A minibinder against the CENP-V/GFA domain-containing protein of Agaricus bisporus

The starting design was a helical minibinder of 84 residues that laid its third and fourth helices against a CENP-V/GFA domain-containing protein from Agaricus bisporus. All structures described here were computed, and the effects on binding are estimates untested by experiment.

Target sequence: MTEGKTRDTTTVRRGSCLCQAVKYEVRGDPLTFRVCHCVNCRKATGSAFMSNGFFLKTQVHVVEGGDKMKAYRDNDTESEIPVDRRFCTNCGSNVFMNSAEPEAEKKFIIICLGTLDEKVSWQPKTQLFPHEQRHWVAGINTLVTPKSKL

Starting binder: GLKELKEEFKKLQKELLEKAEPEDKEKVKEMIAKFDSKEEFTENDIIYLFKFADEVPLDNNQKLFFRIQRTATKIVSAQEKLNQ

Predicted starting complex, target first:
């Protein structure tokens, strides 16, 4: 499946924060898709893990509300690479993450994939810091699903 | 500077080769050979390193590989600055 699949470089997909003040477009597929289980990613998203789409900076365009975002400088990451966690100041959505190092930040950017508005077929390739994984995450697919179609 | 970044990149690649599991060493050697004697790093080299990390189990070496990727990105940025 993945070995024979050509990476899409042209399709434009849209994303936004919860309140819609921040809107972006991303062209093409990510370089990779990774799940991060580290404590800081869980706290930043309020979730069991962060879904990281890695893109070249040139693939991502903020079309609205760039001035409505702020960065939290996270200097205490498990990767030992300081990052800026970019969030909407109105609704708190974490939208982007990038290296805090000046030279590196100019080349790629991470989209918090929960902010994509469109369905994608992308699958995560790897997971980061799996030792920090919440134990219950592995069993999500075996949980009882309500029979009503809510 | 650019010279120091290239020296650091080579140092980190050698460290990865030393720490890699026996079954992964051939792929690490292929990466090193790809970058050996390269005069310029390109955007395709950054893409290659992402693919390498997706295909090779890095396990305990993930942090080291992040540094390799970061250094390659810095090299590309530094080269663009010199070409302006």

Helix 3 lay on the target's strands. Its Glu43 touched target Leu56, Ile47 touched Leu31, and Phe50 covered Leu31, Thr32 and Phe54, while Asp54 formed a salt bridge with Arg34. Helix 4 ran from the target loop containing Ser79 to a charged stretch containing Glu101, Glu103 and Lys107. Each mutant was made from the best design so far, called the reference, and compared with it. The starting design was the first reference.

The first mutant combined Phe66Thr, Ser77Glu and Glu80Tyr in helix 4. Phe66 had rested on target Ser79 and Ile81, Ser77 had touched Glu103, and binder Glu80 had paired with Lys107. Computationally, the mutant bound far less favorably than the reference. No reliable pose emerged, but removing a ring and a salt bridge while placing an acid near target Glu103 offered several possible causes.

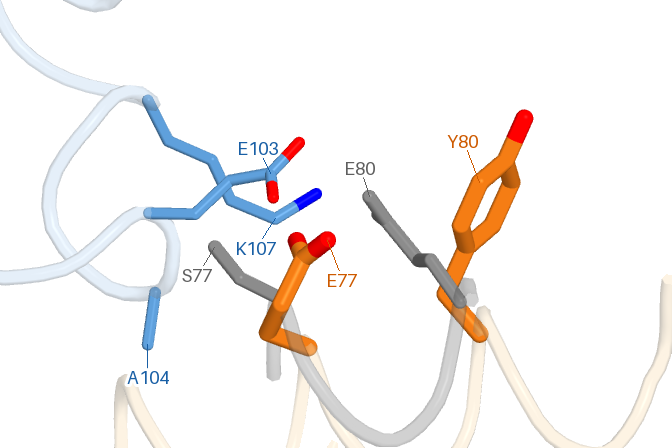
Ser77Glu and Glu80Tyr near target Glu103, Ala104 and Lys107, with old side chains in gray, new ones in orange and target residues in blue. The close-ups each come from a single predicted structure, whose polar contacts are dashed; the text counts only contacts that most of the models share.

Gln69Lys, Arg70Lys and Val76Thr also altered helix 4. Arg70 had formed a salt bridge with target Glu101, whereas Gln69 and Val76 had only grazed Arg34 and Lys107. The edits were expected to lower affinity. The binder's placement was uncertain, leaving the cause open, although lysine may have been a poor substitute for arginine's broad guanidinium group.

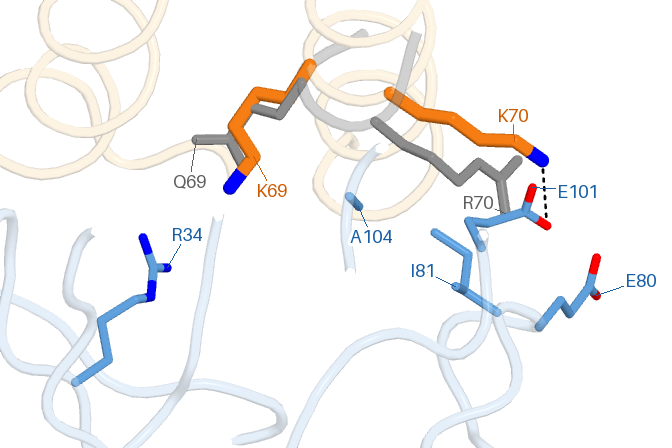
Arg70Lys and Gln69Lys with target Arg34, Ile81 and Glu101.

Phe50Ile and Asp54Ile replaced the ring lying on target Leu31, Thr32 and Phe54 and the acid that engaged Thr32, Arg34 and Lys125. The predicted change in binding was a large decrease. The complex could not be modeled with confidence. Isoleucine has neither a flat aromatic face nor a carboxylate, and either loss could have mattered.

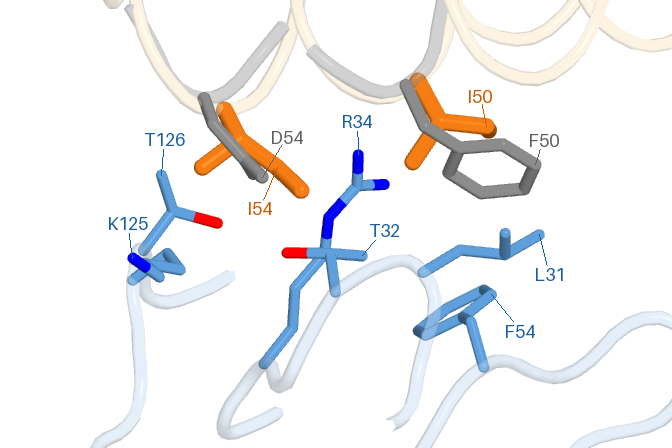
Phe50Ile and Asp54Ile, laid onto the reference pose, with target Leu31, Thr32, Arg34 and Phe54.

Phe50Asp and Asp54Tyr changed the same two residues facing the target's strands. With these edits, the modeled association seemed to deteriorate sharply, again without a trustworthy pose. An acid and a ring were still present but in exchanged places, which suggested that each needed its own partner, the ring a nonpolar patch and the acid target Arg34.

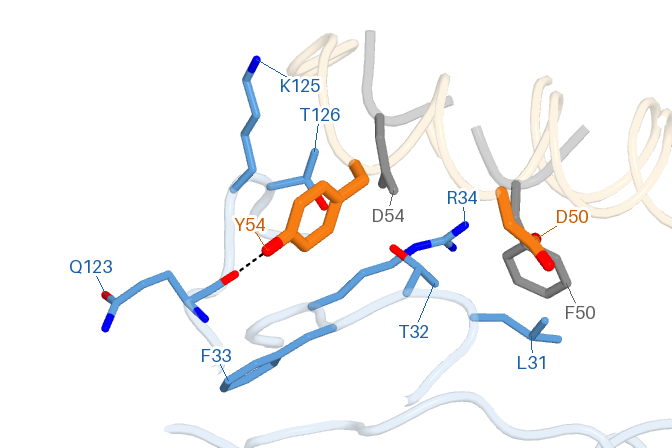
Asp54Tyr and Phe50Asp with target Leu31, Thr32, Arg34 and Lys125.

The next mutant carried Glu43Leu, Lys51Glu and Gln69His. Glu43 had leaned on target Leu56, Lys51 had lacked a steady partner, and Gln69 had brushed Arg34. Computationally, this binder bound far more favorably, and it became the reference. Leu43 contacted target Leu56 and Phe108, while Glu51 and His69 lightly touched Arg7 and Phe108, respectively. Elsewhere, the Phe50 backbone gained a hydrogen bond to target Arg34 and binder Gln62 engaged Gln127 and Leu128, though contacts from Phe66 to Ile81 and Thr73 to Lys107 lapsed. Replacing a charge with leucine beside nonpolar residues was a plausible source of the gain, but no edit was tested alone.

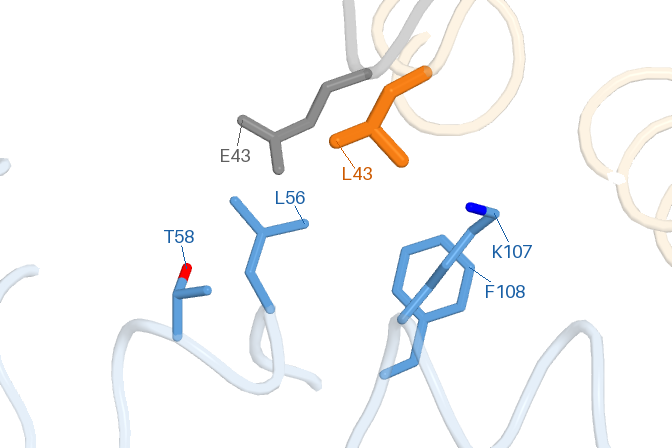
Glu43Leu with target Leu56, Thr58, Lys107 and Phe108.

Glu51Asn, Phe66Tyr and Lys74Met followed. In the new reference, Glu51 had grazed target Arg7, Phe66 had lain against Ser79, Leu128 and Phe129, and Lys74 had touched Glu103. These edits were expected to reduce affinity. Tyr66 rested on target Ile81 instead, and Asn51 and Met74 made only glancing contacts. Binder Gln62 lost its packing on target Leu128 and its hydrogen bonds to the backbones of Gln127 and Phe129, a likely part of the cost.

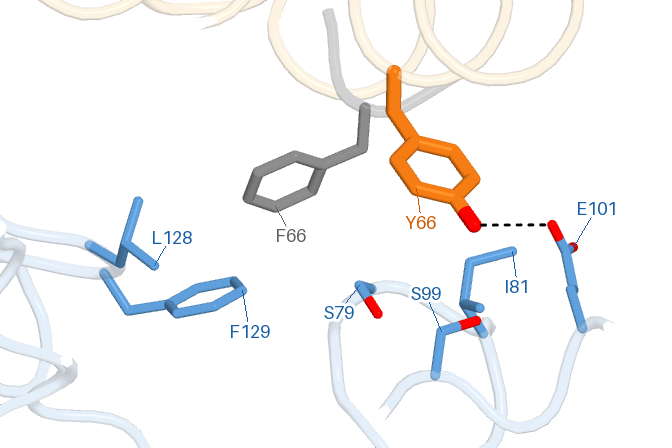
Phe66Tyr with target Ser79, Ile81, Glu101, Leu128 and Phe129.

Phe66Tyr was then made alone, adding a hydroxyl to the ring that met target Ser79, Leu128 and Phe129. The predicted effect on binding was a decrease. Tyr66 touched Ser79 and Ile81 but left Leu128 and Phe129, and binder Gln62 lost the same contacts as before. The hydroxyl apparently fitted poorly there, and it sufficed to disturb a neighbor one helical turn away.

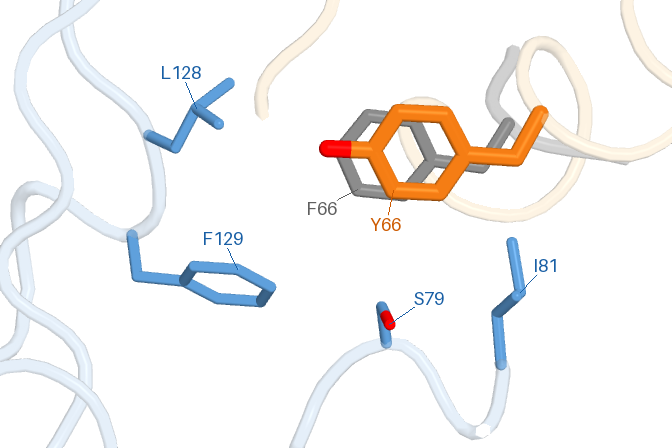
Phe66Tyr with target Ser79, Ile81, Leu128 and Phe129.

Asp24Lys and Ile46Val changed a helix 2 residue with no lasting target contact and a helix 3 residue resting on target Phe108. With this pair, the modeled association seemed to improve, and both edits were carried forward. Val46 still rested on Phe108 and Lys24 found no partner, so the contacts did not explain the gain or assign it to either edit.

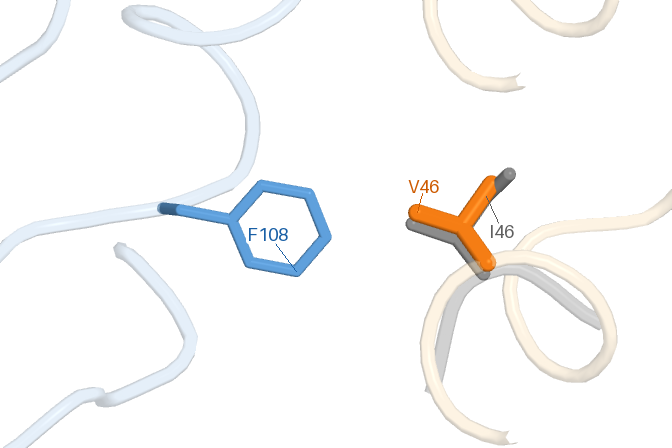
Ile46Val with target Phe108.

Glu80Tyr, on its own, replaced the binder acid paired with target Lys107. Computationally, the mutant bound much less favorably than the reference. Tyr80 made no persistent contact with the target, and no other contact was lost. The salt bridge near the end of helix 4 therefore appeared to be an important anchor.

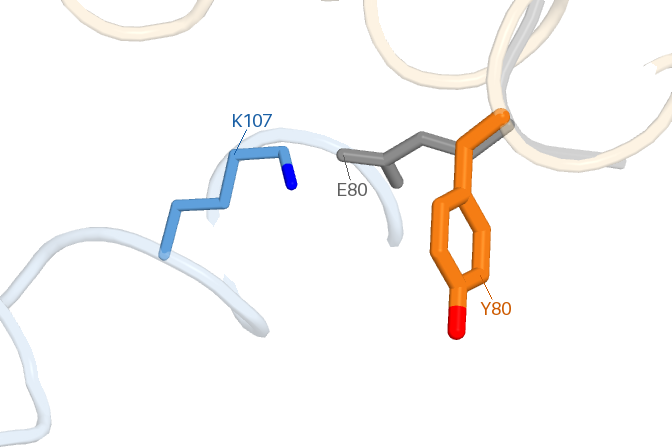
Binder Glu80Tyr with target Lys107.

Phe66Leu and Ser77Ala trimmed the side chains lying against target Ser79, Leu128 and Phe129 and against Glu103, respectively. The pair was expected to lower affinity. Ala77 kept its contact, but Leu66 reached only Ser79. The smaller leucine probably could not span the surface that phenylalanine had covered, although its effect was not isolated.

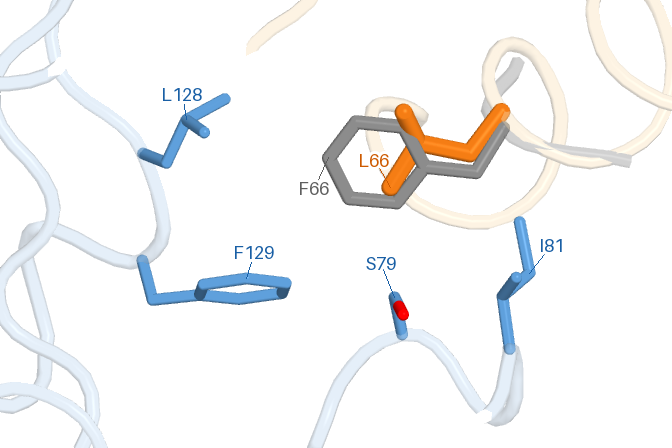
Phe66Leu with target Ser79, Ile81, Leu128 and Phe129.

Ser77Gly removed the small side chain touching target Glu103. Essentially no change in binding was predicted, and the reference kept serine. Gly77 only skimmed Glu103 and Lys107. Binder Val76 gained packing on Lys107 and Lys81 a salt bridge to Glu103, but Lys74 left Glu103 and binder Glu80 came close to that like charge. These shifts may have offset one another.

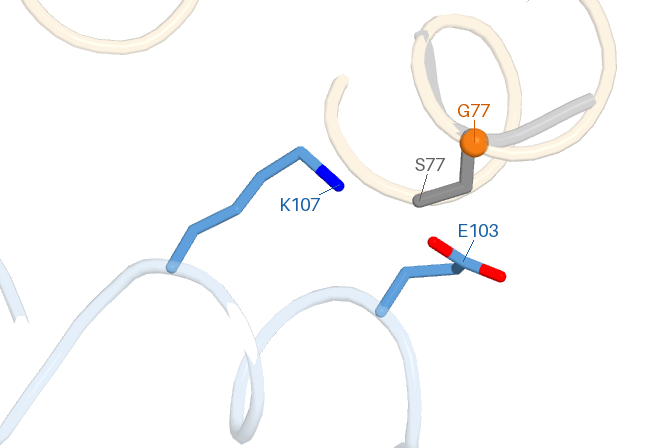
Ser77Gly with target Glu103 and Lys107.

Arg70His replaced the arginine that had lain along target Ile81 and formed a salt bridge with Glu101. With this edit, the modeled association seemed to deteriorate. His70 touched Ile81, Glu101 and Ala104 and hydrogen-bonded to Ser99 and Glu101, while binder Lys63 gained a salt bridge to target Glu80. Histidine is mostly uncharged at neutral pH, and the added contacts apparently did not repay the lost ion pair with Glu101.

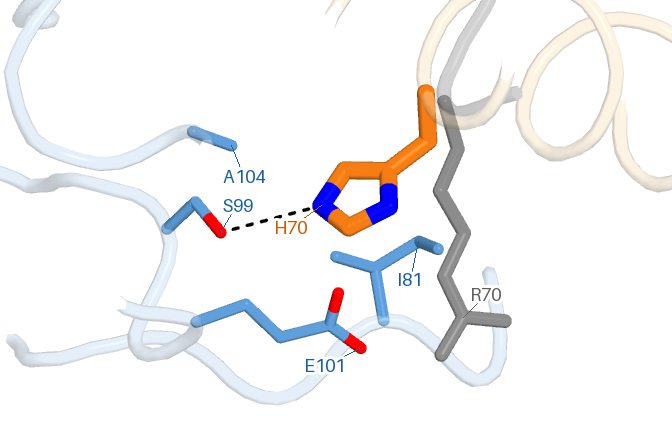
Arg70His with target Ile81, Ser99, Glu101 and Ala104.

Leu43Tyr, Val46Phe and Glu80Met came together. Leu43 had contacted target Leu56 and Phe108, Val46 had touched Phe108, and binder Glu80 had paired with Lys107. The predicted change in binding was a large decrease. Tyr43 shifted toward target Ala104 and Lys107, Phe46 met Glu105, and Met80 scarcely reached Glu103. Binder Ile47 and Phe50 both lost target Leu31. The larger rings may have displaced helix 3, though the missing salt bridge could itself have accounted for much of the loss.

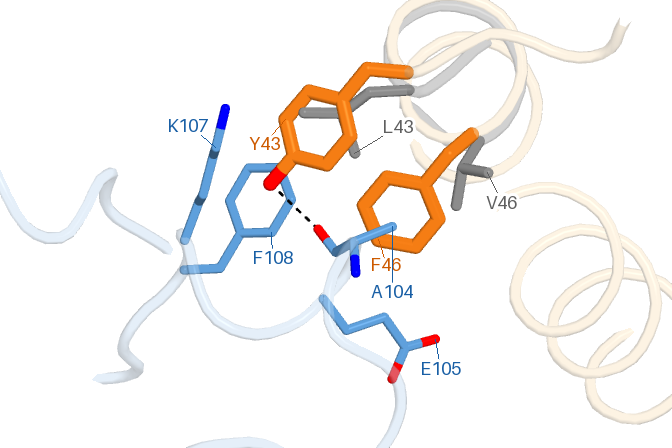
Leu43Tyr and Val46Phe, with the old binder laid onto the new pose, beside target Ala104, Glu105, Lys107 and Phe108.

Ile47Lys and Lys63Glu altered a residue seated on target Leu31 and another loosely touching target Glu78, Glu80 and Phe129. Computationally, the mutant bound far less favorably, and it had no dependable pose. A charge against Leu31 and an acid beside an acidic loop were both plausible liabilities that could not be told apart.

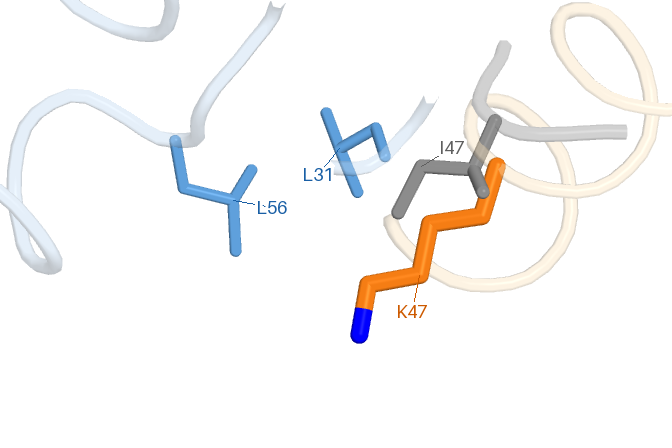
Ile47Lys with target Leu31 and Leu56.

Thr73Ile, Lys74Phe and Ser77Gly changed residues that had all touched target Glu103. Thr73 had also met Ala104, and Lys74 had paired with Glu101. The edits were expected to weaken binding. Ile73 gained target Phe108, Phe74 lay against both glutamates without balancing their charge, and Gly77 made only faint contacts. Binder Gln62 also let go of target Gln127 through Phe129. Since Ser77Gly alone had been tolerated, suspicion fell on the other edits or on the combination.

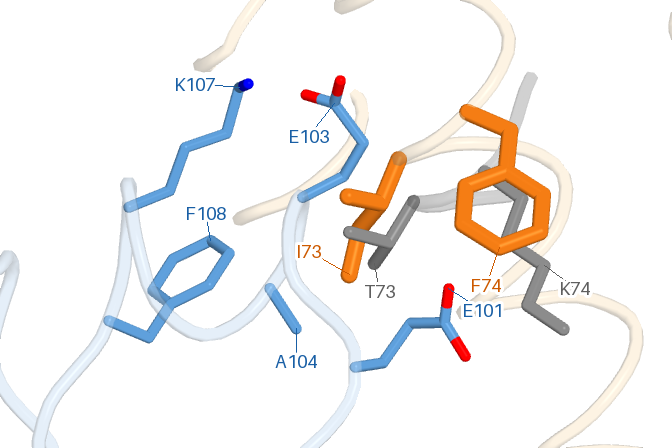
Thr73Ile and Lys74Phe with target Glu101, Glu103, Ala104 and Phe108.

Thr73Ile was next made singly, at the position facing target Glu103 and Ala104. Predicted binding was about unchanged, and the edit was not kept. Ile73 retained both contacts and added Phe108 to no evident benefit. This pointed to Lys74Phe as the likeliest liability in the preceding mutant, although a joint effect remained possible.

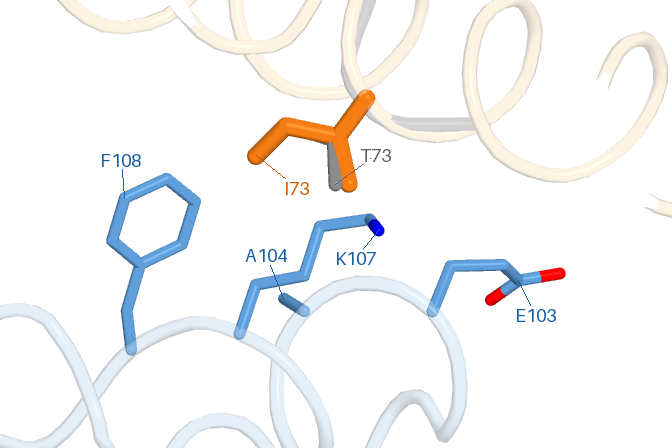
Thr73Ile with target Glu103, Ala104, Lys107 and Phe108.

Another mutant combined Ala53Val, Lys63Arg and Glu80Asp. Ala53 had brushed target Arg34 and Thr126, Lys63 had grazed the acidic loop around Glu78, and binder Glu80 had paired with Lys107. The modeled association seemed to deteriorate. Yet Val53 settled against Arg34, Arg63 formed a salt bridge and a backbone hydrogen bond with Glu78, Asp80 kept Lys107, and binder Asn60 bonded to target His131. The contacts did not account for the decline.

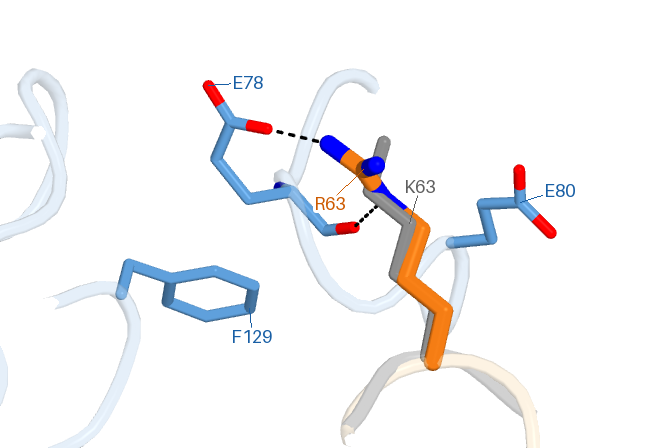
Lys63Arg with target Glu78, Glu80 and Phe129.

Val46Leu lengthened the side chain resting on target Phe108. Computationally, this binder bound more favorably and became the reference. Leu46 reached both Lys107 and Phe108. Binder His69 and Val76 closed onto Phe108 and Lys107, respectively, and Glu55 hydrogen-bonded to the backbone of target Met1. Leucine branches farther from the backbone than valine or isoleucine and suits a helix well, so it probably filled this space more comfortably.

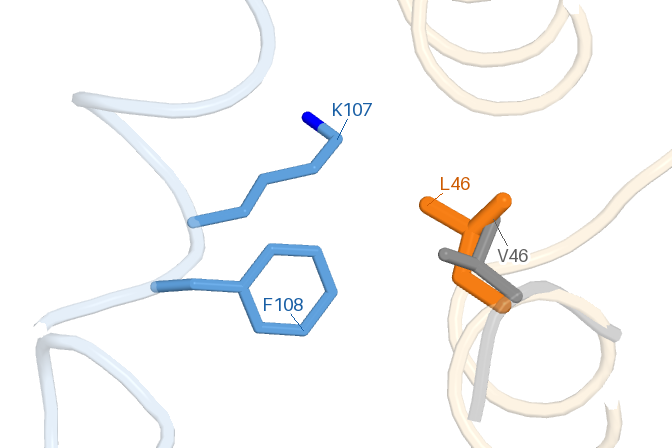
Val46Leu with target Lys107 and Phe108.

Gln62Tyr, Phe66Tyr and Glu80Asp were made on that reference. Gln62 had bonded to the backbones of target Gln127 and Phe129, Phe66 had covered Ser79, Leu128 and Phe129, and binder Glu80 had paired with Lys107. The edits were expected to lower affinity. Asp80 preserved its salt bridge, but Tyr62 had no stable partner and Tyr66 retained only Ser79. Binder Glu55 and Arg67 lost their bonds to target Met1 and Glu80. A loosened hold around target Leu128 was a likely cause, as with Phe66Tyr alone.

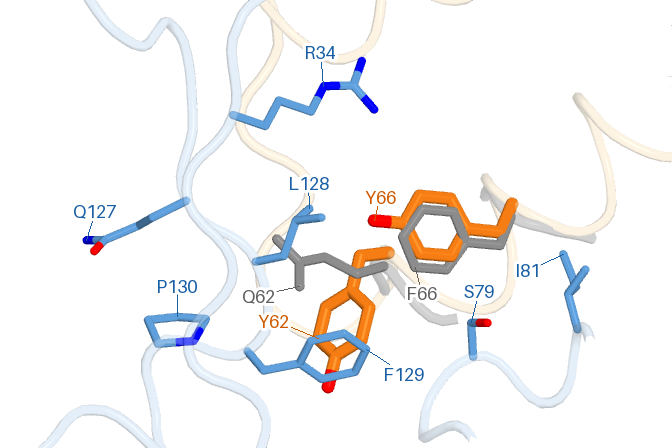
Phe66Tyr and Gln62Tyr with target Ser79, Gln127, Leu128 and Phe129.

The best design overall carried Asp24Lys, Glu43Leu, Ile46Leu (by way of valine), Lys51Glu and Gln69His. It was predicted to bind far better than the starting design, and its interface was modeled with confidence.

Final binder: GLKELKEEFKKLQKELLEKAEPEKKEKVKEMIAKFDSKEEFTLNDLIYLFEFADEVPLDNNQKLFFRIHRTATKIVSAQEKLNQ

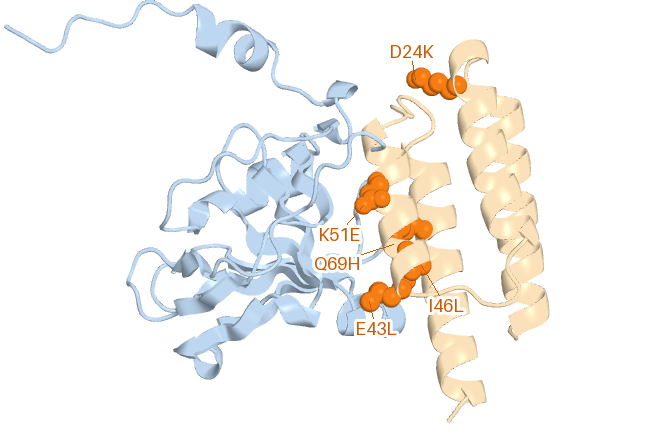
The final complex, with the target in pale blue, the binder in pale orange and side chains that differ from the start as orange spheres.

The predictions favored a nonpolar face on helix 3, with Leu43, Leu46, Ile47 and Phe50 covering target Leu31, Phe54, Leu56 and Phe108, and with Asp54 alongside to meet target Thr32 and Arg34. Of these choices, only leucine at 46 was isolated by a single edit. On helix 4 they favored phenylalanine at 66 against target Leu128 and Phe129, arginine at 70 opposite Glu101, and glutamate at 80 opposite Lys107, each supported by a single edit. Less direct evidence supported glutamine at 62 to bond with the target backbone and lysine at 74 beside the target's glutamates. Binder positions 73 and 77 tolerated isoleucine and glycine, respectively.

The predictions disfavored tyrosine at binder position 66 and the loss of charge at 70 or 80. In combined edits they also disfavored bulky rings at 43 and 46, charges at 47 or 50, and replacement of the Phe50 and Asp54 pair. Added contacts did not reliably help. The models preferred well-sized nonpolar side chains on the target's nonpolar patch, with the surrounding salt bridges and backbone hydrogen bonds kept in place.